Fitting an antibody to a ribonuclease P protein

This site on the ribonuclease P protein component of an unclassified Elusimicrobiota bacterium posed a mixed chemical problem. Lysines and arginines lay close to aromatic rings, so a binder had to accommodate both charged and oily surfaces. All structures and binding changes here were computed from modelled interfaces, not measured.

Target: MKKFAFSRTARLRLKKDFEAVFAEARKTITSDLVMWHSGGDAEKKIGLMVSKKTGGAVQRNRLKRLLREAFRLSKDELKGSARLIIYPKAGCAIKNLAQARTALDTIWHKARLKK

Starting antibody Fv: VH: QVQLVQSGAEVKKPGSSVKVSCKASGYTFTSNSIHWVRQAPGQGLEWIGYIYPSDGETEYNQKFKDKATITADESTNTAYMELSSLRSEDTAVYYCARLVLSFDYWGQGTLVTVSS VL: DIQMTQSPSTLSASVGDRVTITCSASSSNDLLHWYQQKPGKAPKLLIYTVSNLASGVPARFSGSGSGTEFTLTISSLQPDDFATYYCHQNVSYPLTFGQGTKVEVK

In silico complex, binder last:
């Protein structure tokens, strides 16, 4: 099995899954991100909320890809199961994968989600 | 059935302190942060800070950092806010509120009056 | 700090009027909420995340907007709607409210 393979089941995809996280979530805010998290499935999952006003479709899709890839590479550092929703703030400084990984590490540490 | 019930009104002298309580029921107290919001007479709403009860994490509006201390007691499902070195301009209604996406449930408010 | 500016500060209206309140944020966000407050009462959530009605809120209330400009609309004002309305952001600390809009009887 590839060490860092990305699974489609690692995404929160359905409206009901987002609503379930929002119903009982801890909210955490850093300079770049807002995150909600709750316990959940055996597999760690991420949903993304990227505002249409953050930028054009290309810019938004690139940011989504960076955050998903950063999650895929870093999720084994998380405690147990977790459902995460990530909202990049206006003016977010994330431009590359290393910055995305740092932003996730920072907010995960603040939320006490790191192993 | 989520309910936040606050302690009663207080009349205090300048220089004293007050501790306002906010007892939660109808949900798992440790699942969400409890925030404090003040409203001076005839004025708008002003965020003070929060506590996340499970681990005691707090964040404060810088304006209130040296004024307010927020704590929680998991055994009684109660959040507290202590205001120190009271002055007349601290006269206000103080609300607690639960945050998830928004402030979906509010306490009834506690009037703190500071007069000489 | 994200500044939230509401307009107008006060408006006079009659039952049946269409009422529109605006909120301008100094920084773009989609986590904009609206609260109603009556004298002597705690604020009550009306609308969360721009346009979603809270449970039990009448359909005459609606929210719209994006980026930095948002509106709360009451399609046909009812006697129960005379109150003060606040917009609120919770995307950055400190969390901030608009200064409020008082809707009062004409």
């Amino acid at each position: 099995m590839k060490k860092f393979a990305f699974s489609r089941t690692a995404r929160l995809r359905l409206k009901k899954d987002f609503e379930a996280v929002f119903a009982e979530a801890r909210k955490t805010i850093t300079s770049d991100l807002v995150m909600w998290h709750s316990g959940g499935d055996a597999e760690k999952k991420i949903g993304l909320m990227v505002s249409k006003k953050t930028g054009g479709a290309v810019q938004r899709n690139r940011l989504k890809r960076l955050l998903r890839e950063a999650f895929r590479l870093s999720k084994d550092e998380l405690k147990g199961s977790a459902r995460l929703i990530i909202y990049p703030k206006a003016g977010c400084a994330i431009k590359n994968l290393a910055q995305a990984r740092t932003a996730l590490d920072t907010i995960w540490h603040k939320a006490r989600l790191k192993k | 059935q989520v309910q936040l019930v606050q302690s009663g009104a207080e009349v205090k002298k300048p220089g004293s302190s007050v501790k306002v309580s906010c007892k939660a029921s109808g949900y798992t107290f440790t699942s969400n942060s409890i925030h404090w919001v003040r409203q001076a007479p005839g004025q708008g709403l002003e965020w003070i800070g929060y506590i996340y009860p499970s681990d005691g994490e707090t964040e404060y509006n810088q304006k209130f950092k040296d004024k307010a201390t927020i704590t929680a007691d998991e055994s009684t499902n109660t959040a507290y806010m202590e205001l120190s070195s009271l002055r007349s301009e601290d006269t206000a209604v103080y609300y607690c509120a639960r945050l998830v996406l928004s402030f979906d449930y509010w306490g009834q408010g506690t009037l703190v009056t500071v007069s000489s | 700090d994200i500044q939230m500016t509401q307009s107008p500060s006060t408006l006079s209206a009659s039952v049946g009027d269409r009422v529109t309140i605006t909120c301008s944020a100094s920084s773009s966000n989609d986590l904009l909420h609206w609260y109603q407050q009556k004298p002597g009462k705690a604020p009550k959530l009306l609308i969360y995340t721009v346009s979603n009605l809270a449970s039990g809120v009448p359909a005459r209330f609606s929210g719209s907007g994006s980026g930095t400009e948002f509106t709360l609309t009451i399609s046909s004002l009812q006697p129960d709607d005379f109150a003060t309305y606040y917009c609120h952001q919770n995307v950055s600390y400190p969390l901030t409210f608009g200064q409020g809009t008082k809707v009062e009887v004409k």

Binder residues are marked HC (heavy chain) or LC (light chain), and unmarked residues are the target's. Numbering is sequential along each chain.

1. According to the model, mutating HC aspartate 55 to glutamate, LC valine 91 to phenylalanine and LC serine 92 to glycine likely diminished binding relative to the starting design. HC Glu55 kept the salt bridge to Arg26 but lost Arg112. LC Phe91 traded packing against Tyr87 and Lys89 for a backbone hydrogen bond, while LC Gly92 lacked the hydroxyl that had bonded to Lys89.

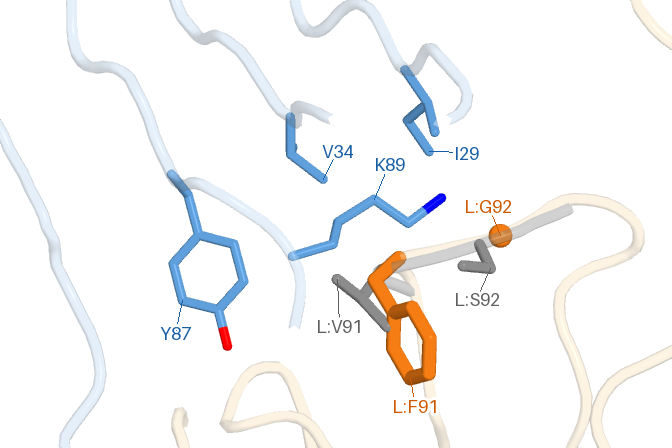
LC valine 91 to phenylalanine and serine 92 to glycine near Tyr87 and Lys89, with old side chains gray, new ones orange and target residues blue. Dashes in these pictures mark polar contacts in a single prediction; some don't hold up in repeat predictions, and the text doesn't count them.

2. With HC leucine 101 to methionine, LC aspartate 30 to proline and LC serine 92 to aspartate in place, predicted binding was weaker than for the running best. HC Met101 still lay against Phe22 and Trp36, and LC Asp92 paired with Lys89. LC Pro30, however, gave up hydrogen bonds to Ser51 and Tyr87, perhaps only partly replaced by neighboring LC Asn29.

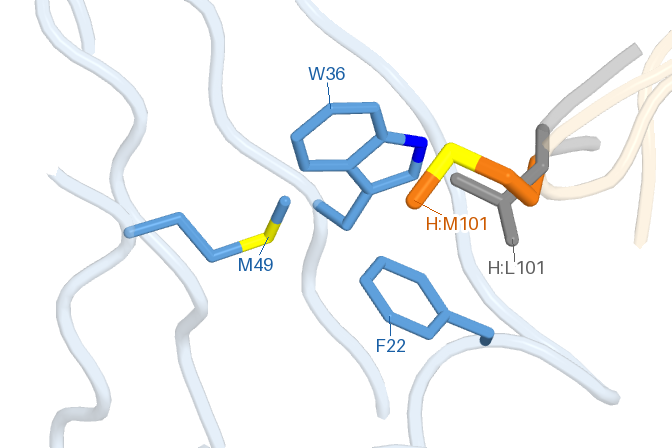
HC leucine 101 to methionine beside Phe22, Trp36 and Met49.

3. In the presence of HC tyrosine 52 to arginine, HC leucine 101 to aspartate and LC leucine 31 to tyrosine, modelled binding appeared greatly diminished. The complex could not be placed reliably. The original residues had rested against Arg26, Phe22, Trp36 and Tyr87, so like-charge repulsion and lost hydrophobic contact were plausible causes.

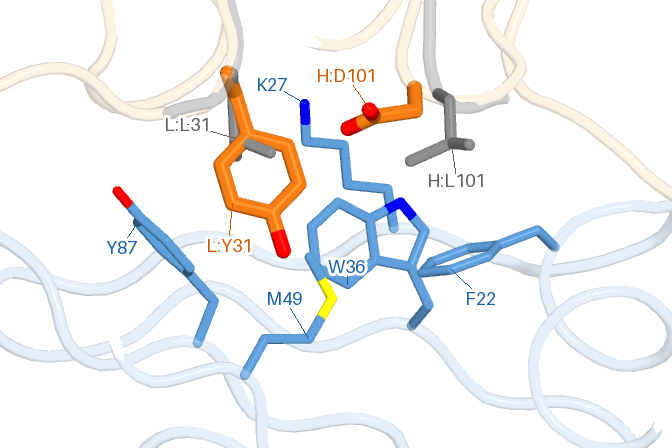
LC leucine 31 to tyrosine and HC leucine 101 to aspartate near Phe22, Trp36 and Tyr87, overlaid on the earlier pose.

4. The mutant containing HC serine 31 to glutamate, glutamate 57 to tyrosine and leucine 101 to glycine was predicted to bind far more loosely. Again no trustworthy pose emerged. The mutations removed an acid paired with Arg26 and a side chain covering Phe22 and Trp36, and may have brought like charge near Glu24.

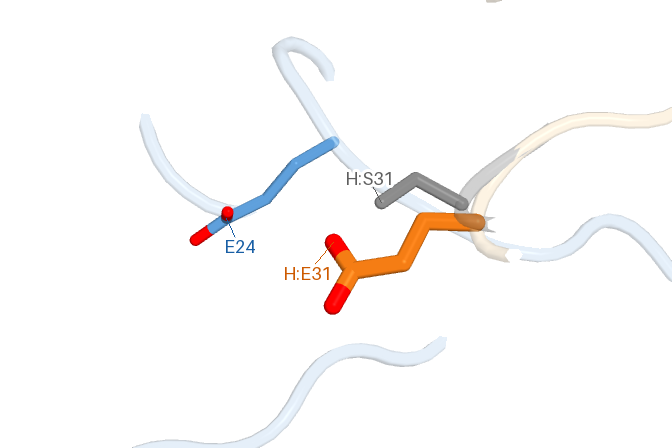
HC serine 31 to glutamate near Glu24, overlaid on the earlier pose.

5. Under HC serine 31 to lysine, leucine 99 to glutamate and phenylalanine 103 to leucine, computed affinity went up. Two residues that had only grazed the target now formed salt bridges, HC Lys31 with Glu24 and HC Glu99 with Lys27. Charge complementarity probably outweighed the loss of two backbone-mediated hydrogen bonds elsewhere. HC Leu103 made no lasting contact. This mutant became the running best.

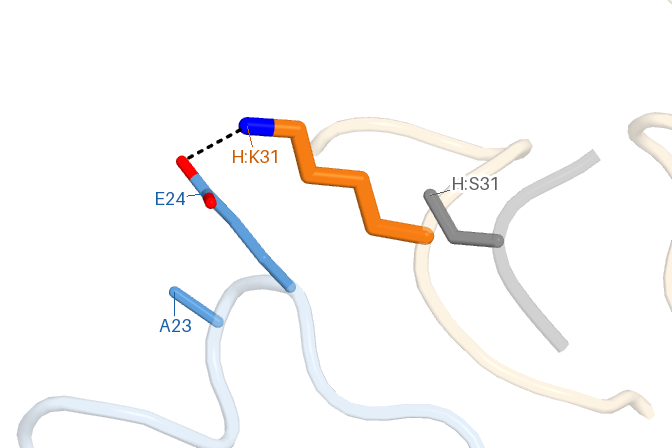
HC serine 31 to lysine beside Ala23 and Glu24.

6. Introducing HC asparagine 32 to glycine, glycine 56 to serine and glutamate 57 to aspartate increased predicted affinity. The shorter HC Asp57 retained the Arg26 bridge, and the other two residues stayed off the target. Added packing by HC Asp55 on Arg112, and by HC Val100 on Glu24 and Ala25, suggested an indirect benefit. All three mutations were carried forward.

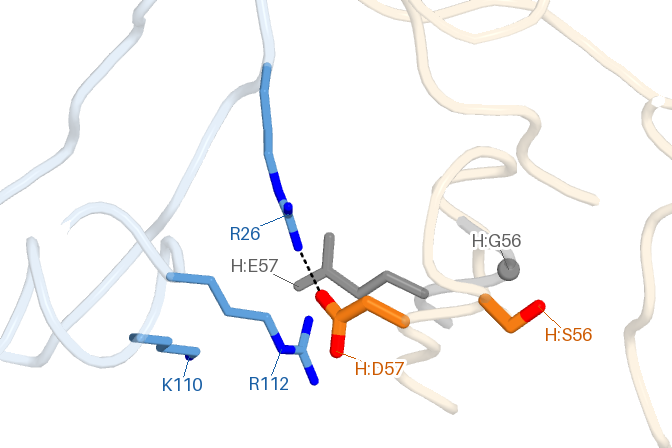
HC glutamate 57 to aspartate and glycine 56 to serine near Arg26 and Arg112.

7. By the model's estimate, HC tyrosine 27 to lysine, LC aspartate 30 to asparagine and LC asparagine 52 to arginine likely diminished binding. LC Asn30 preserved the bonds to Ser51 and Tyr87, and the other two made no stable contact. The packing just gained disappeared, and the extra positive charge may have suited this basic target poorly.

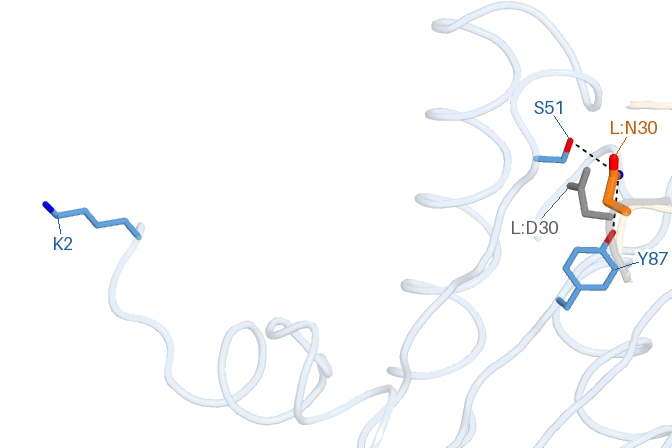
LC aspartate 30 to asparagine beside Ser51 and Tyr87.

8. With HC tyrosine 27 to threonine, HC leucine 101 to aspartate and LC asparagine 52 to aspartate in place, modelled binding was much weaker than for the running best. Of these positions only HC 101 touched the target, and its aspartate left Phe22 and merely brushed Trp36. A small carboxylate was presumably a poor partner for those rings.

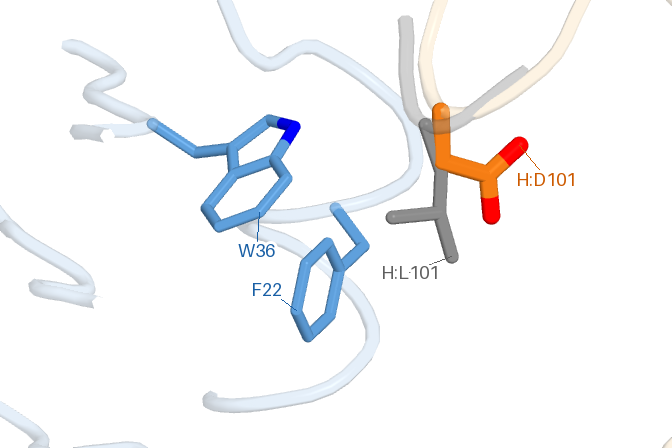
HC leucine 101 to aspartate beside Phe22 and Trp36.

9. In the presence of HC aspartate 57 to glutamate, HC arginine 98 to serine and LC serine 92 to glycine, predicted binding appeared diminished. The Arg26 bridge survived, and HC 98 remained off the target. Loss of the LC 92 hydrogen bond to Lys89, along with packing by HC Asp55 and HC Val100, offered a possible explanation.

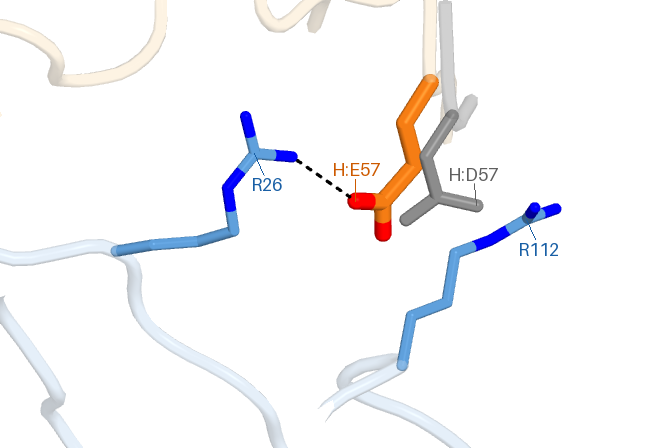
HC aspartate 57 to glutamate near Arg26 and Arg112.

10. The mutant containing HC glycine 32 to asparagine, LC leucine 32 to valine and LC leucine 95 to tyrosine bound more tightly in the model. In a shifted pose, the restored HC Asn32 bonded to the Ala23 backbone and LC Tyr95 to Lys27, where neither predecessor had held a contact. These bonds, and another from HC Tyr52 to the Lys27 backbone, probably helped. LC Val32 stayed off the target. This mutant became the running best.

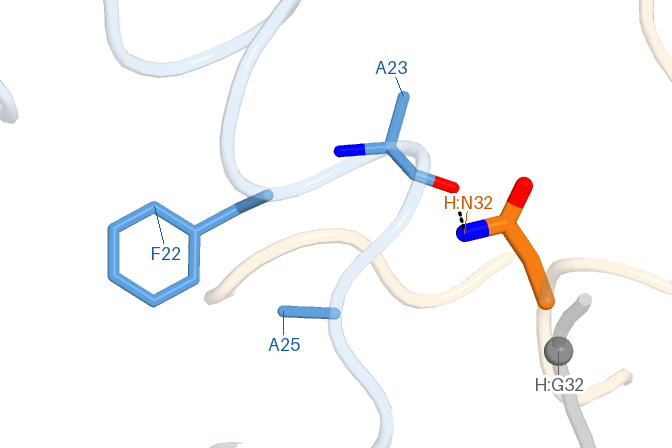
HC glycine 32 to asparagine near Phe22, Ala23 and Ala25.

11. Under HC tyrosine 52 to tryptophan, HC leucine 101 to tryptophan and LC aspartate 30 to histidine, computed affinity went down. The pose moved, perhaps to accommodate the larger rings. HC Trp52 lost the Lys27 backbone bond, HC Trp101 met Phe22 but not Trp36, and LC His30 kept only its backbone bond among the former Tyr87 contacts.

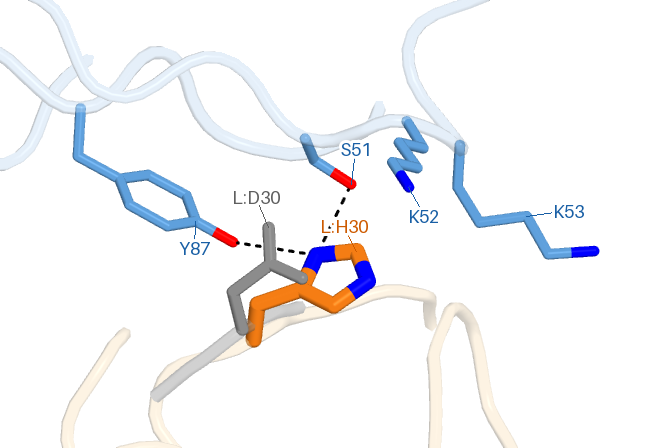
LC aspartate 30 to histidine near Ser51, Lys53 and Tyr87.

12. Introducing HC aspartate 57 to asparagine, glutamate 99 to aspartate and leucine 101 to methionine left predicted affinity about unchanged. HC Asp99 still paired with Lys27, and HC Met101 covered both Phe22 and Trp36. HC Asn57 surrendered its Arg26 bridge, possibly offset by new hydrogen bonds to Ala25 and Trp36 elsewhere. The running best was retained.

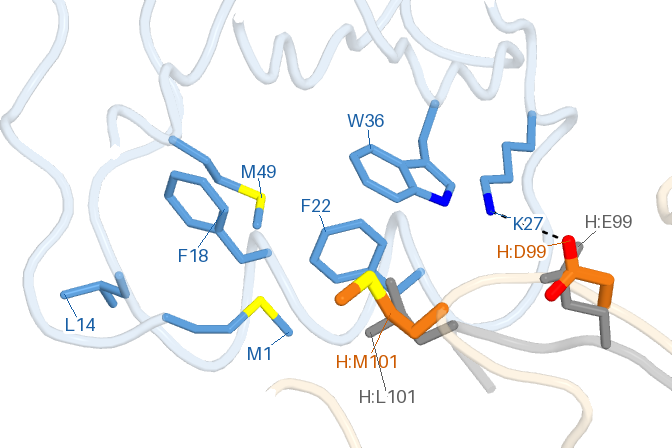
HC leucine 101 to methionine and glutamate 99 to aspartate near Phe22, Lys27 and Trp36.

13. The model indicated that HC aspartate 57 to glutamate, HC valine 100 to aspartate and LC serine 92 to alanine likely diminished binding. The Arg26 bridge persisted in an altered pose. HC Asp100, however, lost the valine's nonpolar contact with Ala23, and LC Ala92 had no hydroxyl for Lys89.

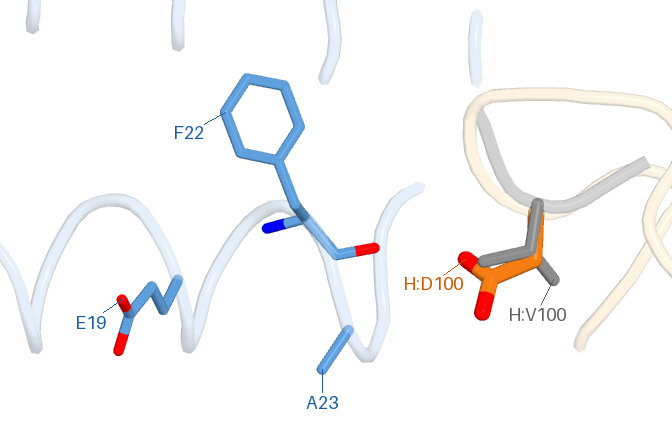
HC valine 100 to aspartate near Glu19, Phe22 and Ala23.

14. With HC glutamate 59 to serine, LC valine 91 to alanine and LC tyrosine 95 to arginine in place, predicted binding was far weaker than for the running best. LC Arg95 replaced a hydrogen bond with a positive charge beside Lys27, whose bridge to HC Glu99 vanished, suggesting repulsion. LC Ala91 no longer packed against Tyr87, and HC Ser59 lost a marginal contact with Lys110.

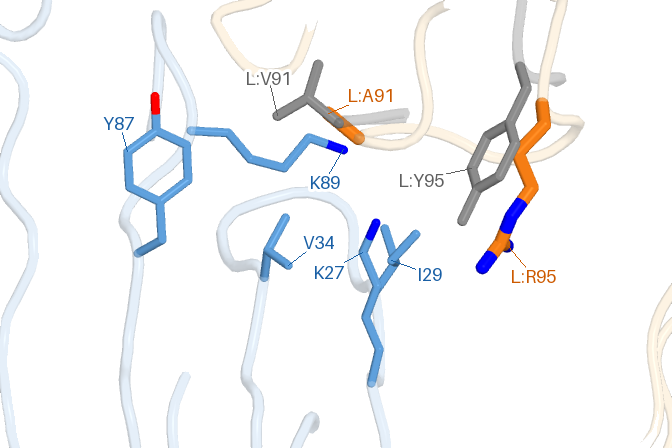
LC valine 91 to alanine and tyrosine 95 to arginine near Lys27, Ile29 and Tyr87.

15. In the presence of HC aspartate 55 to asparagine, HC leucine 101 to valine and LC asparagine 29 to arginine, computed binding appeared greatly diminished. The pose shifted, and neutral HC Asn55 lost the Arg26 bridge. HC Val101 touched only Phe22, apparently too short to reach Trp36 as well. LC 29 only skimmed Tyr87, before and after.

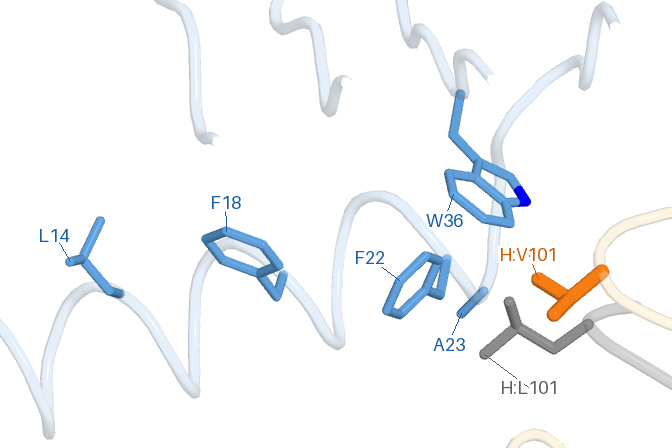
HC leucine 101 to valine near Phe22, Ala23 and Trp36.

The best design was mutant 10, with a confidently modelled interface and predicted binding far stronger than at the start.

Final design: VH: QVQLVQSGAEVKKPGSSVKVSCKASGYTFTKNSIHWVRQAPGQGLEWIGYIYPSDSDTEYNQKFKDKATITADESTNTAYMELSSLRSEDTAVYYCAREVLSLDYWGQGTLVTVSS VL: DIQMTQSPSTLSASVGDRVTITCSASSSNDLVHWYQQKPGKAPKLLIYTVSNLASGVPARFSGSGSGTEFTLTISSLQPDDFATYYCHQNVSYPYTFGQGTKVEVK

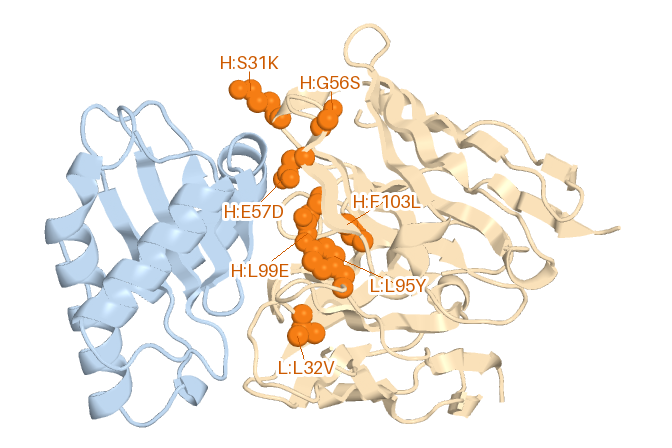
The final complex, with the target pale blue, the binder pale orange and side chains differing from the start as orange spheres.

Because mutations came in threes, individual contributions remained inferences. The predictions favored leucine at HC 101, spanning Phe22 and Trp36, with methionine apparently tolerated. Valines at HC 100 and LC 91 supplied further packing on Ala23 and Tyr87. For the basic residues, they favored aspartate at HC 55 and, less strictly, HC 57 facing Arg26, and an acid at HC 99 facing Lys27. Preferred hydrogen-bonding partners were HC Asn32 for the Ala23 backbone, HC Tyr52 and LC Tyr95 for Lys27, LC Asp30 for Ser51 and Tyr87, and LC Ser92 for Lys89. They disfavored positive charge beside Arg26 or Lys27, loss of the LC 92 hydroxyl, and acidic, undersized or very bulky residues at HC 101.